User: What is the target?

Expert: It is a bacterial 5-hydroxyisourate hydrolase, an enzyme of uric acid breakdown. The binder is a nanobody.

User: Here are the sequences.

Target: MSQTRIHQLKQILLACALAGATTFAAAAPNPLSVHVLDLQSGQPTAGVRVTLEQRAGEGWRALAAGVTNAQGRIAALYPEDKAMAAGDYRIVFETGEHYARLKQDTFFPRIPVEFKVGGSAQHYHVPLLLSPFGYSTYRGN

Starting nanobody: QVQLQESGGGLVQAGGSLRLSCAASGSSVSRYYTTWYRQAPGKQREWVATMSTSGSTDYASSVEGRFTLSRDNAKNTVYLQMNSLKPEDTAVYYCNLFNVRADYWGQGTQVTVSS

Predicted complex (target, then binder):
């Protein structure tokens, strides 16, 4: 068996492996996610209803809604299969009803978080560290 | 106009099963986040499970592995299958359909789990 035939076999095996490799393209990550955590304990806050709005003139147009999961997250808040357009957006966390369900007073009837999106495809993550009388938010990872 | 009917509650012994239904008319359930909440007497209303518009499901840790959401688009209904029921699952269960234009609630269905 010559080295040339061995090399050809290696190339065939490599070509077959490459030709047989099915790369399942991962679905493109949704451009917008949120995360709600209890400010004091760091534990996730599940079941919070959240609305995404886009600025329309002097007002806001609702685009999407979601509910935080057991990890306090909505991984895909932007409408599916759509690129996120540049513009001004607002995420409204329905935290007042959340605390009302817990029979707790809160200073905030709801918490709007306004942010802007540039023209390139990017992922935006908006965490909310939440308590009844205070919160913190920022652009996360 | 969307109308929402919950059903499937009742009395069951611990370890038993029930299937709750959240049936909608006037719009497809797949256009909404469908969330089950529950409230036991003297307790706060708590989140139980949510199905997204794409059909992804998520569960509170207290019910994960025992409760399963499913959707039948032909019957325009979301189901909550509740297995291995415990006395602490006793509550009124509420179905909520929620999206950018709508926030619909059912009247609730009672689930009672006897020891």
């Amino acid at each position: 068996m010559s080295q040339t035939r061995i090399h050809q076999l290696k190339q065939i095996l490599l070509a077959c492996a490459l030709a047989g490799a099915t790369t399942f393209a991962a679905a493109a990550p949704n451009p917008l996610s949120v995360h709600v955590l209890d400010l004091q304990s760091g534990q996730p806050t599940a079941g919070v209803r959240v609305t995404l709005e886009q600025r329309a003139g002097e007002g806001w147009r609702a685009l999407a809604a979601g509910v935080t999961n057991a990890q306090g997250r909505i991984a895909a808040l932007y409408p599916e299969d759509k690129a996120m357009a540049a513009g001004d957006y607002r995420i409204v966390f329905e935290t007042g009803e959340h605390y009302a369900r817990l029979k707790q007073d809160t200073f905030f009837p709801r918490i709007p978080v306004e942010f802007k999106v540039g023209g390139s495809a990017q992922h935006y993550h908006v965490p909310l560290l939440l308590s009844p009388f205070g919160y913190s938010t920022y652009r996360g990872n | 106009q969307v109308q929402l009917q919950e059903s499937g509650g009742g009395l069951v012994q611990a370890g038993g099963s029930l299937r709750l239904s959240c049936a909608a008319s006037g719009s497809s359930v797949s256009r909404y986040y469908t969330t089950w909440y529950r409230q036991a007497p003297g307790k706060q209303r708590e989140w139980v499970a949510t199905m997204s518009t794409s059909g992804s499901t998520d569960y509170a840790s207290s019910v994960e592995g025992r409760f399963t959401l499913s959707r039948d688009n032909a019957k325009n209904t979301v189901y909550l299958q509740m297995n291995s029921l415990k006395p602490e699952d006793t509550a009124v269960y509420y179905c909520n359909l929620f999206n950018v234009r709508a926030d619909y609630w059912g009247q609730g269905t009672q689930v009672t789990v006897s020891s």

Where is the site?

Expert: It covers target strand residues within Gly47 to Thr51 and Ala62 to Asn69, nearby loops, and helical Arg101 and Leu102. Numbering is sequential along each chain, with no antibody scheme. Every structure here, and every gain, loss or lack of change in binding, is computed rather than measured. Each mutant is made from and compared with the reference, the best design so far.

User: What happens with binder threonine 50 to tryptophan, asparagine 99 to tyrosine and aspartate 103 to tryptophan?

Expert: Computed binding goes down sharply. In the reference, Thr50 rests against target Val67, Asn99 grazes target Ala65, and Asp103 forms a salt bridge with target Arg49. The mutant has no reliable placement; added bulk and lost charge are both plausible causes.

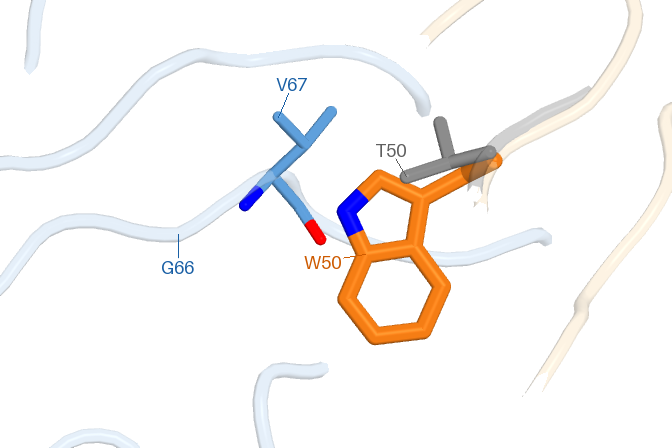
Threonine 50 to tryptophan, overlaid on the reference pose near target Gly66 and Val67, with the old side chain gray, the new orange and the target blue. Each close-up shows one of several predicted models, with close polar atoms joined by dashes; the description keeps to bonds found in a majority of the models.

User: And threonine 35 to glycine, phenylalanine 98 to lysine and aspartate 103 to leucine?

Expert: This mutant is predicted to bind far more weakly, and its position is uncertain. Thr35 only brushes target Val67, but Phe98 lies against target Arg49 and Ala65. Adding a positive charge beside that arginine while removing its acidic partner may be costly.

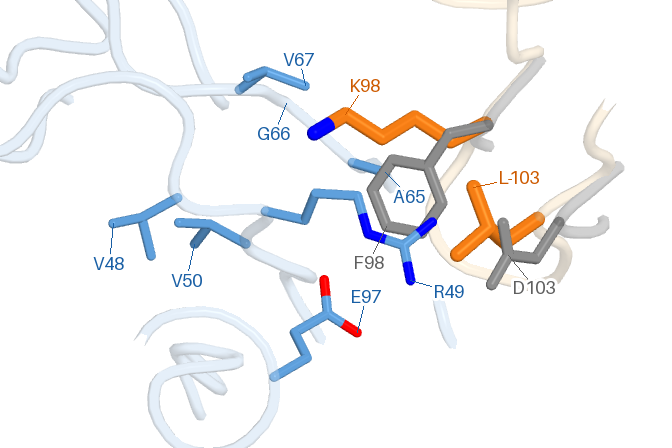
Phenylalanine 98 to lysine and aspartate 103 to leucine, overlaid near target Arg49, Ala65 and Val67.

User: What about phenylalanine 98 to aspartate alone?

Expert: It is predicted to weaken binding greatly, leaving no dependable pose. Aspartate could in principle pair with target Arg49, but this CDR3 position seems to need the ring's broad nonpolar surface.

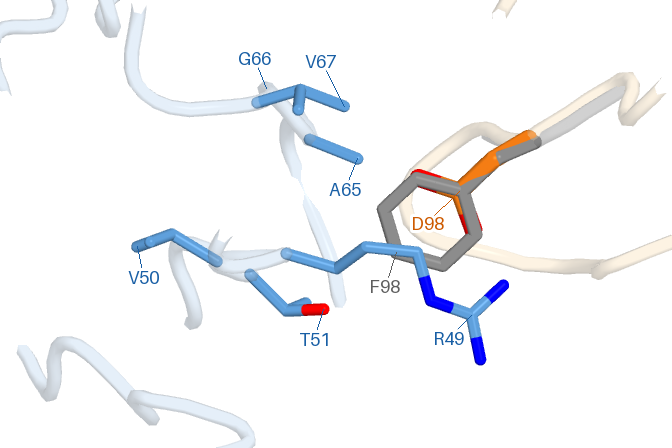
Phenylalanine 98 to aspartate, overlaid near target Arg49 and Ala65.

User: How about tyrosine 33 to threonine, aspartate 58 to valine and valine 100 to isoleucine?

Expert: Computed binding falls steeply. In the reference, Tyr33 covers target Ala65 to Val67, Asp58 meets target Asn69 and hydrogen-bonds to the Ala70 backbone, and Val100 touches target Ala62, Ala64 and Ala65. The mutant's contacts are unresolved, and no single mutation can be blamed.

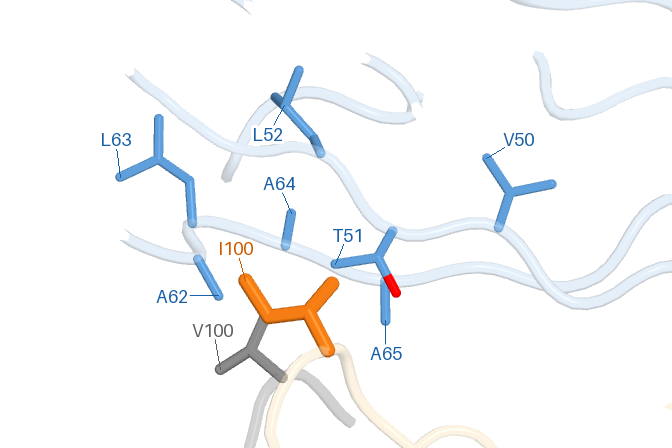
Valine 100 to isoleucine, overlaid near target Ala62, Ala64 and Ala65.

User: What does aspartate 58 to proline do?

Expert: The nanobody is predicted to bind much more weakly, without a trustworthy pose. Proline lacks the carboxylate that faces target Asn69 and Ala70, and may also distort the CDR2 backbone.

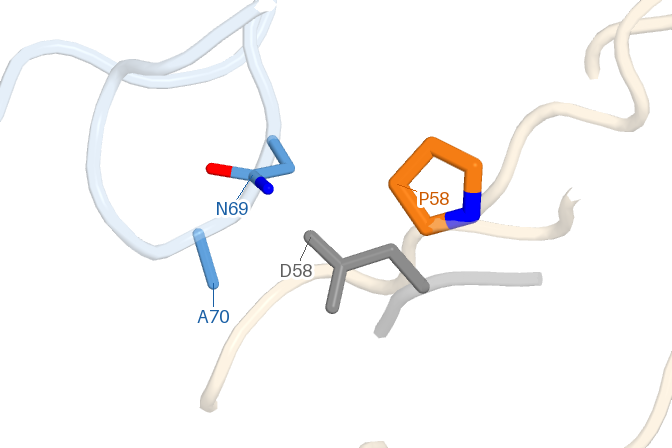
Aspartate 58 to proline, beside target Asn69 and Ala70.

User: And tyrosine 33 to isoleucine, asparagine 96 to glutamine and phenylalanine 98 to tyrosine?

Expert: Together they are predicted to weaken binding severely. Position 33 loses its ring, while Asn96 and Phe98, both beside target Arg49, grow longer. Crowding is possible, but no clear arrangement emerges to confirm it.

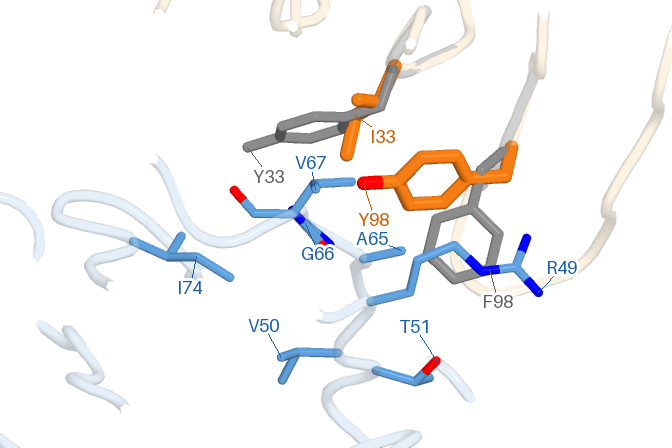
Phenylalanine 98 to tyrosine and tyrosine 33 to isoleucine, overlaid near target Arg49, Ala65 and Val67.

User: What about tyrosine 33 to glutamine, threonine 35 to asparagine and aspartate 58 to asparagine?

Expert: Computed binding goes down a long way, and the complex is poorly defined. Two amides replace residues next to nonpolar target Val67, and position 58 loses its charge. Their effects cannot be separated.

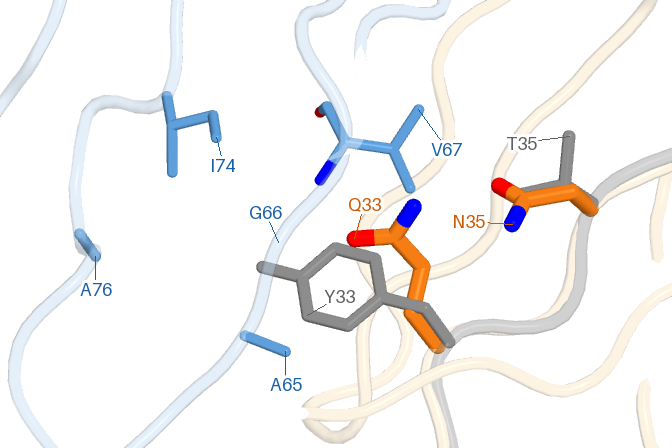
Tyrosine 33 to glutamine and threonine 35 to asparagine, overlaid near target Ala65, Gly66 and Val67.

User: How about tyrosine 33 to asparagine, serine 56 to threonine and valine 100 to tyrosine?

Expert: This mutant is predicted to bind more tightly and becomes the reference, with all three mutations. Asn33 trades tyrosine's packing for a hydrogen bond to the target Ala65 backbone, which a short amide can plausibly reach. Tyr100 keeps target Ala62 and Ala64, exchanging Ala65 for Leu63. Position 56 makes no lasting contact either way, and Asp58 loses its bond to target Ala70. The credit cannot be divided from this mutant alone.

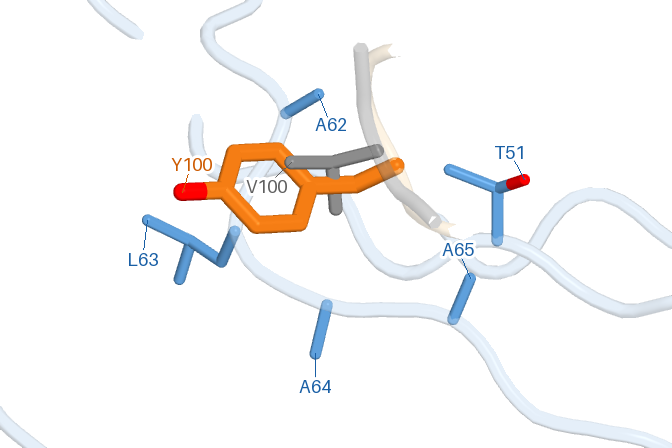
Valine 100 to tyrosine, beside target Ala62 to Ala65.

User: What happens with threonine 50 to serine, tyrosine 59 to asparagine and aspartate 103 to glutamate?

Expert: They are predicted to weaken binding greatly, with no convincing pose. Serine drops a methyl group near target Val67, Tyr59 only skims target Ala70 in the reference, and glutamate lengthens the acid facing target Arg49. Keeping the charge does not protect this combination.

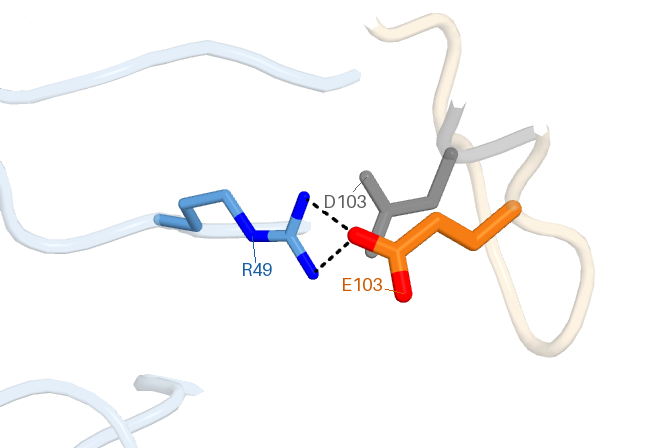
Aspartate 103 to glutamate, beside target Arg49.

User: And phenylalanine 98 to asparagine?

Expert: Computed binding drops heavily, and the placement becomes unreliable. A neutral polar residue fares like aspartate, suggesting that the loss of packing on target Arg49 and Ala65 matters more than charge.

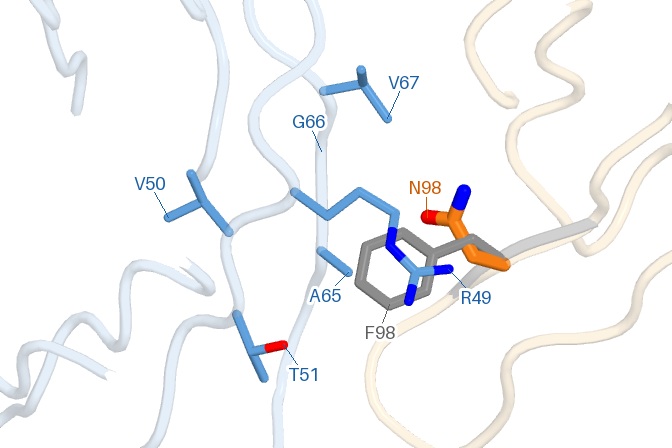
Phenylalanine 98 to asparagine, overlaid near target Arg49 and Ala65.

User: What about aspartate 58 to phenylalanine?

Expert: It is predicted to bind far more weakly, with unresolved contacts. Asp58 still lies against target Asn69 in the reference, and a nonpolar ring may be a poor neighbour for that amide.

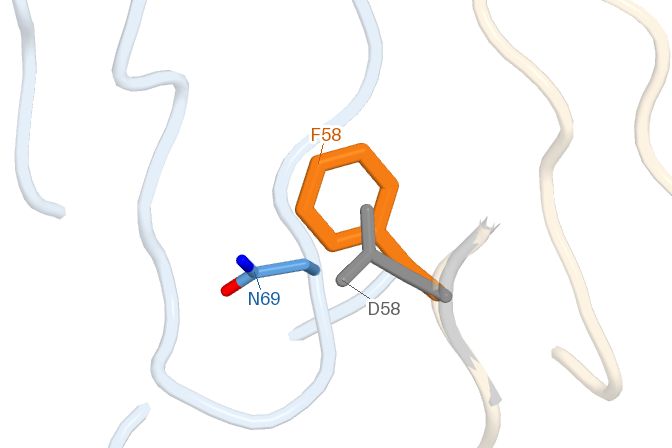
Aspartate 58 to phenylalanine, overlaid near target Asn69.

User: What does tyrosine 100 to valine do?

Expert: Computed binding goes up substantially, making this the reference, with Asn33 and Thr56 retained. The restored valine touches target Ala62 and Ala64 and gives up Leu63. The contacts alone do not explain the gain, though a compact nonpolar group may sit better on these alanines. The earlier improvement therefore probably comes despite Tyr100.

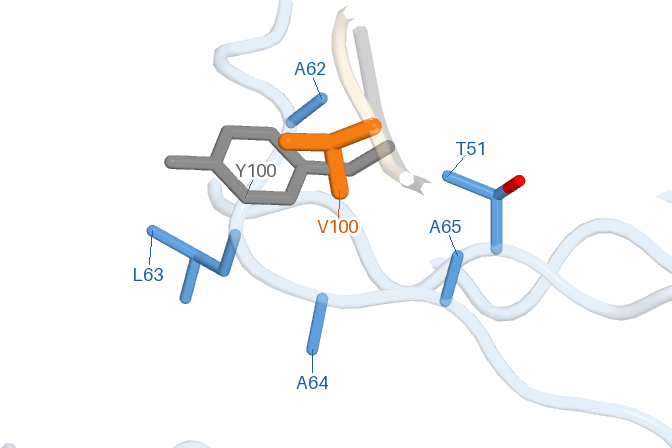
Tyrosine 100 to valine, beside target Ala62 to Ala65.

User: How about serine 30 to lysine, aspartate 58 to tyrosine and valine 100 to serine?

Expert: The mutant is predicted to bind much more weakly, in a different pose. Tyr58 meets target Val67 instead of Asn69, Ser100 keeps only target Ala64, and position 30 has no stable contact before or after. Reduced nonpolar packing at 100 may contribute.

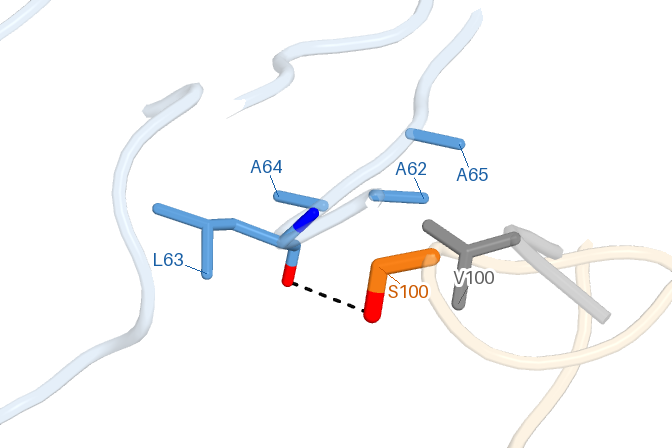
Valine 100 to serine, beside target Ala62 to Ala65.

User: And threonine 50 to valine?

Expert: That is predicted to weaken binding considerably. Both residues lie against target Val67, so the contacts offer no explanation. Their shapes are similar, which hints at a role for threonine's hydroxyl.

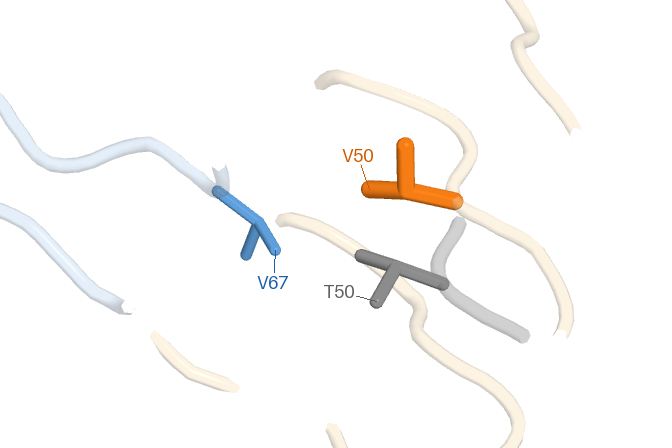
Threonine 50 to valine, beside target Val67.

User: What about aspartate 58 to glycine?

Expert: Computed binding goes down markedly, leaving the pose in doubt. Glycine offers target Asn69 no side chain and may loosen the backbone. With proline and phenylalanine, this suggests that the position benefits from a small polar group.

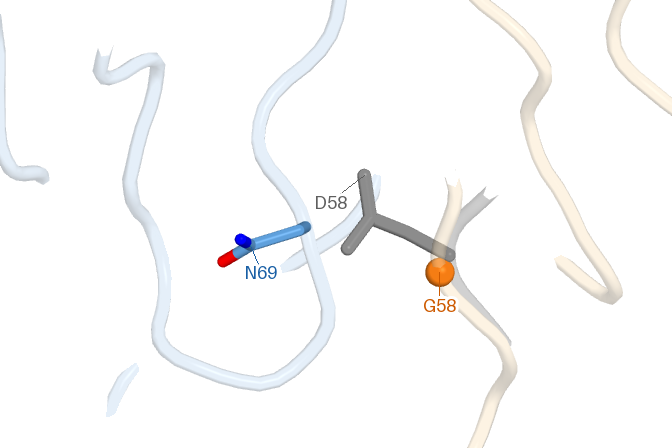
Aspartate 58 to glycine, overlaid near target Asn69.

User: What happens with asparagine 33 to aspartate, aspartate 58 to tyrosine and valine 100 to tyrosine?

Expert: This combination is predicted to bind far more weakly and has no credible placement. Aspartate cannot donate a side-chain hydrogen bond, as Asn33 may do to target Ala65. But position 58 also loses its acid, and Tyr100 is already disfavored, so the cause is unclear.

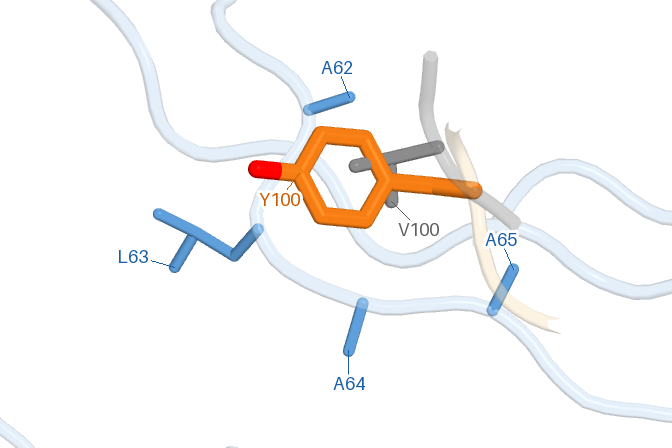
Valine 100 to tyrosine, beside target Ala62 to Ala65.

User: And threonine 50 to histidine, aspartate 58 to serine and aspartate 103 to glutamine?

Expert: Computed binding goes down. His50 still meets target Val67, while Ser58 only grazes target Asn69. Gln103 replaces the salt bridge with packing against target Arg49 and a hydrogen bond to target Glu97. Binder Phe98 gains target Gly66 and Val67, but binder Asn96 loses a hydrogen bond to Arg49. The new contacts apparently fail to offset the losses.

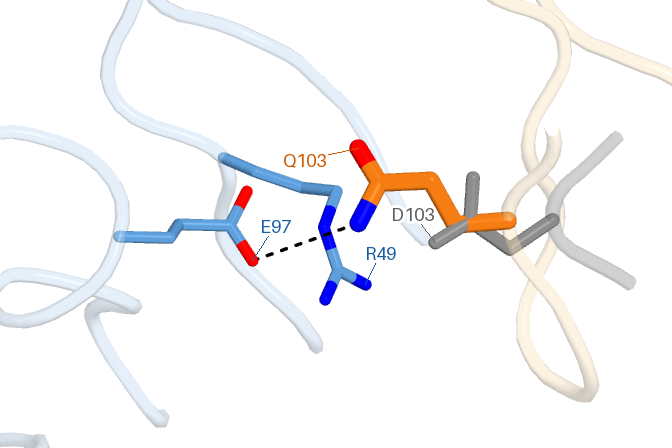
Aspartate 103 to glutamine, beside target Arg49 and Glu97.

User: What about aspartate 103 to tryptophan alone?

Expert: It is predicted to weaken binding drastically, with no reliable pose. A bulky neutral ring cannot form the salt bridge to target Arg49, and either size or lost charge could be responsible.

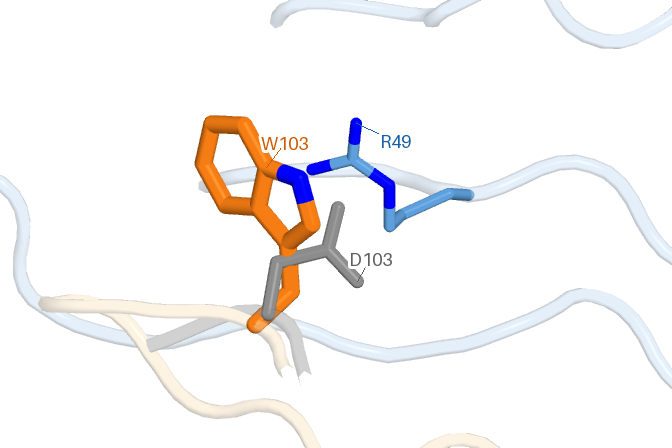
Aspartate 103 to tryptophan, beside target Arg49.

User: Which design is best overall?

Expert: It is the one carrying tyrosine 33 to asparagine and serine 56 to threonine. It is predicted to bind far more tightly than the start, with moderate confidence in the interface. Asn33 is the likelier contributor because it contacts the target, but neither mutation is tested alone.

Final nanobody: QVQLQESGGGLVQAGGSLRLSCAASGSSVSRYNTTWYRQAPGKQREWVATMSTSGTTDYASSVEGRFTLSRDNAKNTVYLQMNSLKPEDTAVYYCNLFNVRADYWGQGTQVTVSS

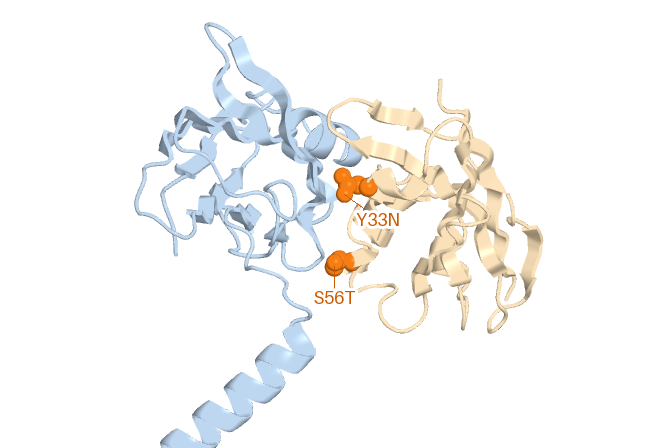
The final complex, with the target pale blue, the binder pale orange and the side chains that differ from the start as orange spheres.

User: So what does this target want from a binder?

Expert: The predictions favor surrounding target Arg49 with an acid, an amide and a nonpolar ring: binder Asp103, Asn96 and Phe98. Along the target's Ala62 to Asn69 stretch, they favor compact side chains: nonpolar Val100 on the alanines, Asn33 bonding to the Ala65 backbone, Thr50 against Val67 and Asp58 against Asn69.

The binder's framework also contributes, although no mutant tests it. Trp47 covers target Ala46, Gly47, Asn69 and Ala70, while Tyr37, Gln44 and Arg45 engage target Arg101 and Leu102.

Single mutations argue against small polar residues at binder position 98, tyrosine at 100, valine at 50, tryptophan at 103, and proline, glycine or phenylalanine at 58.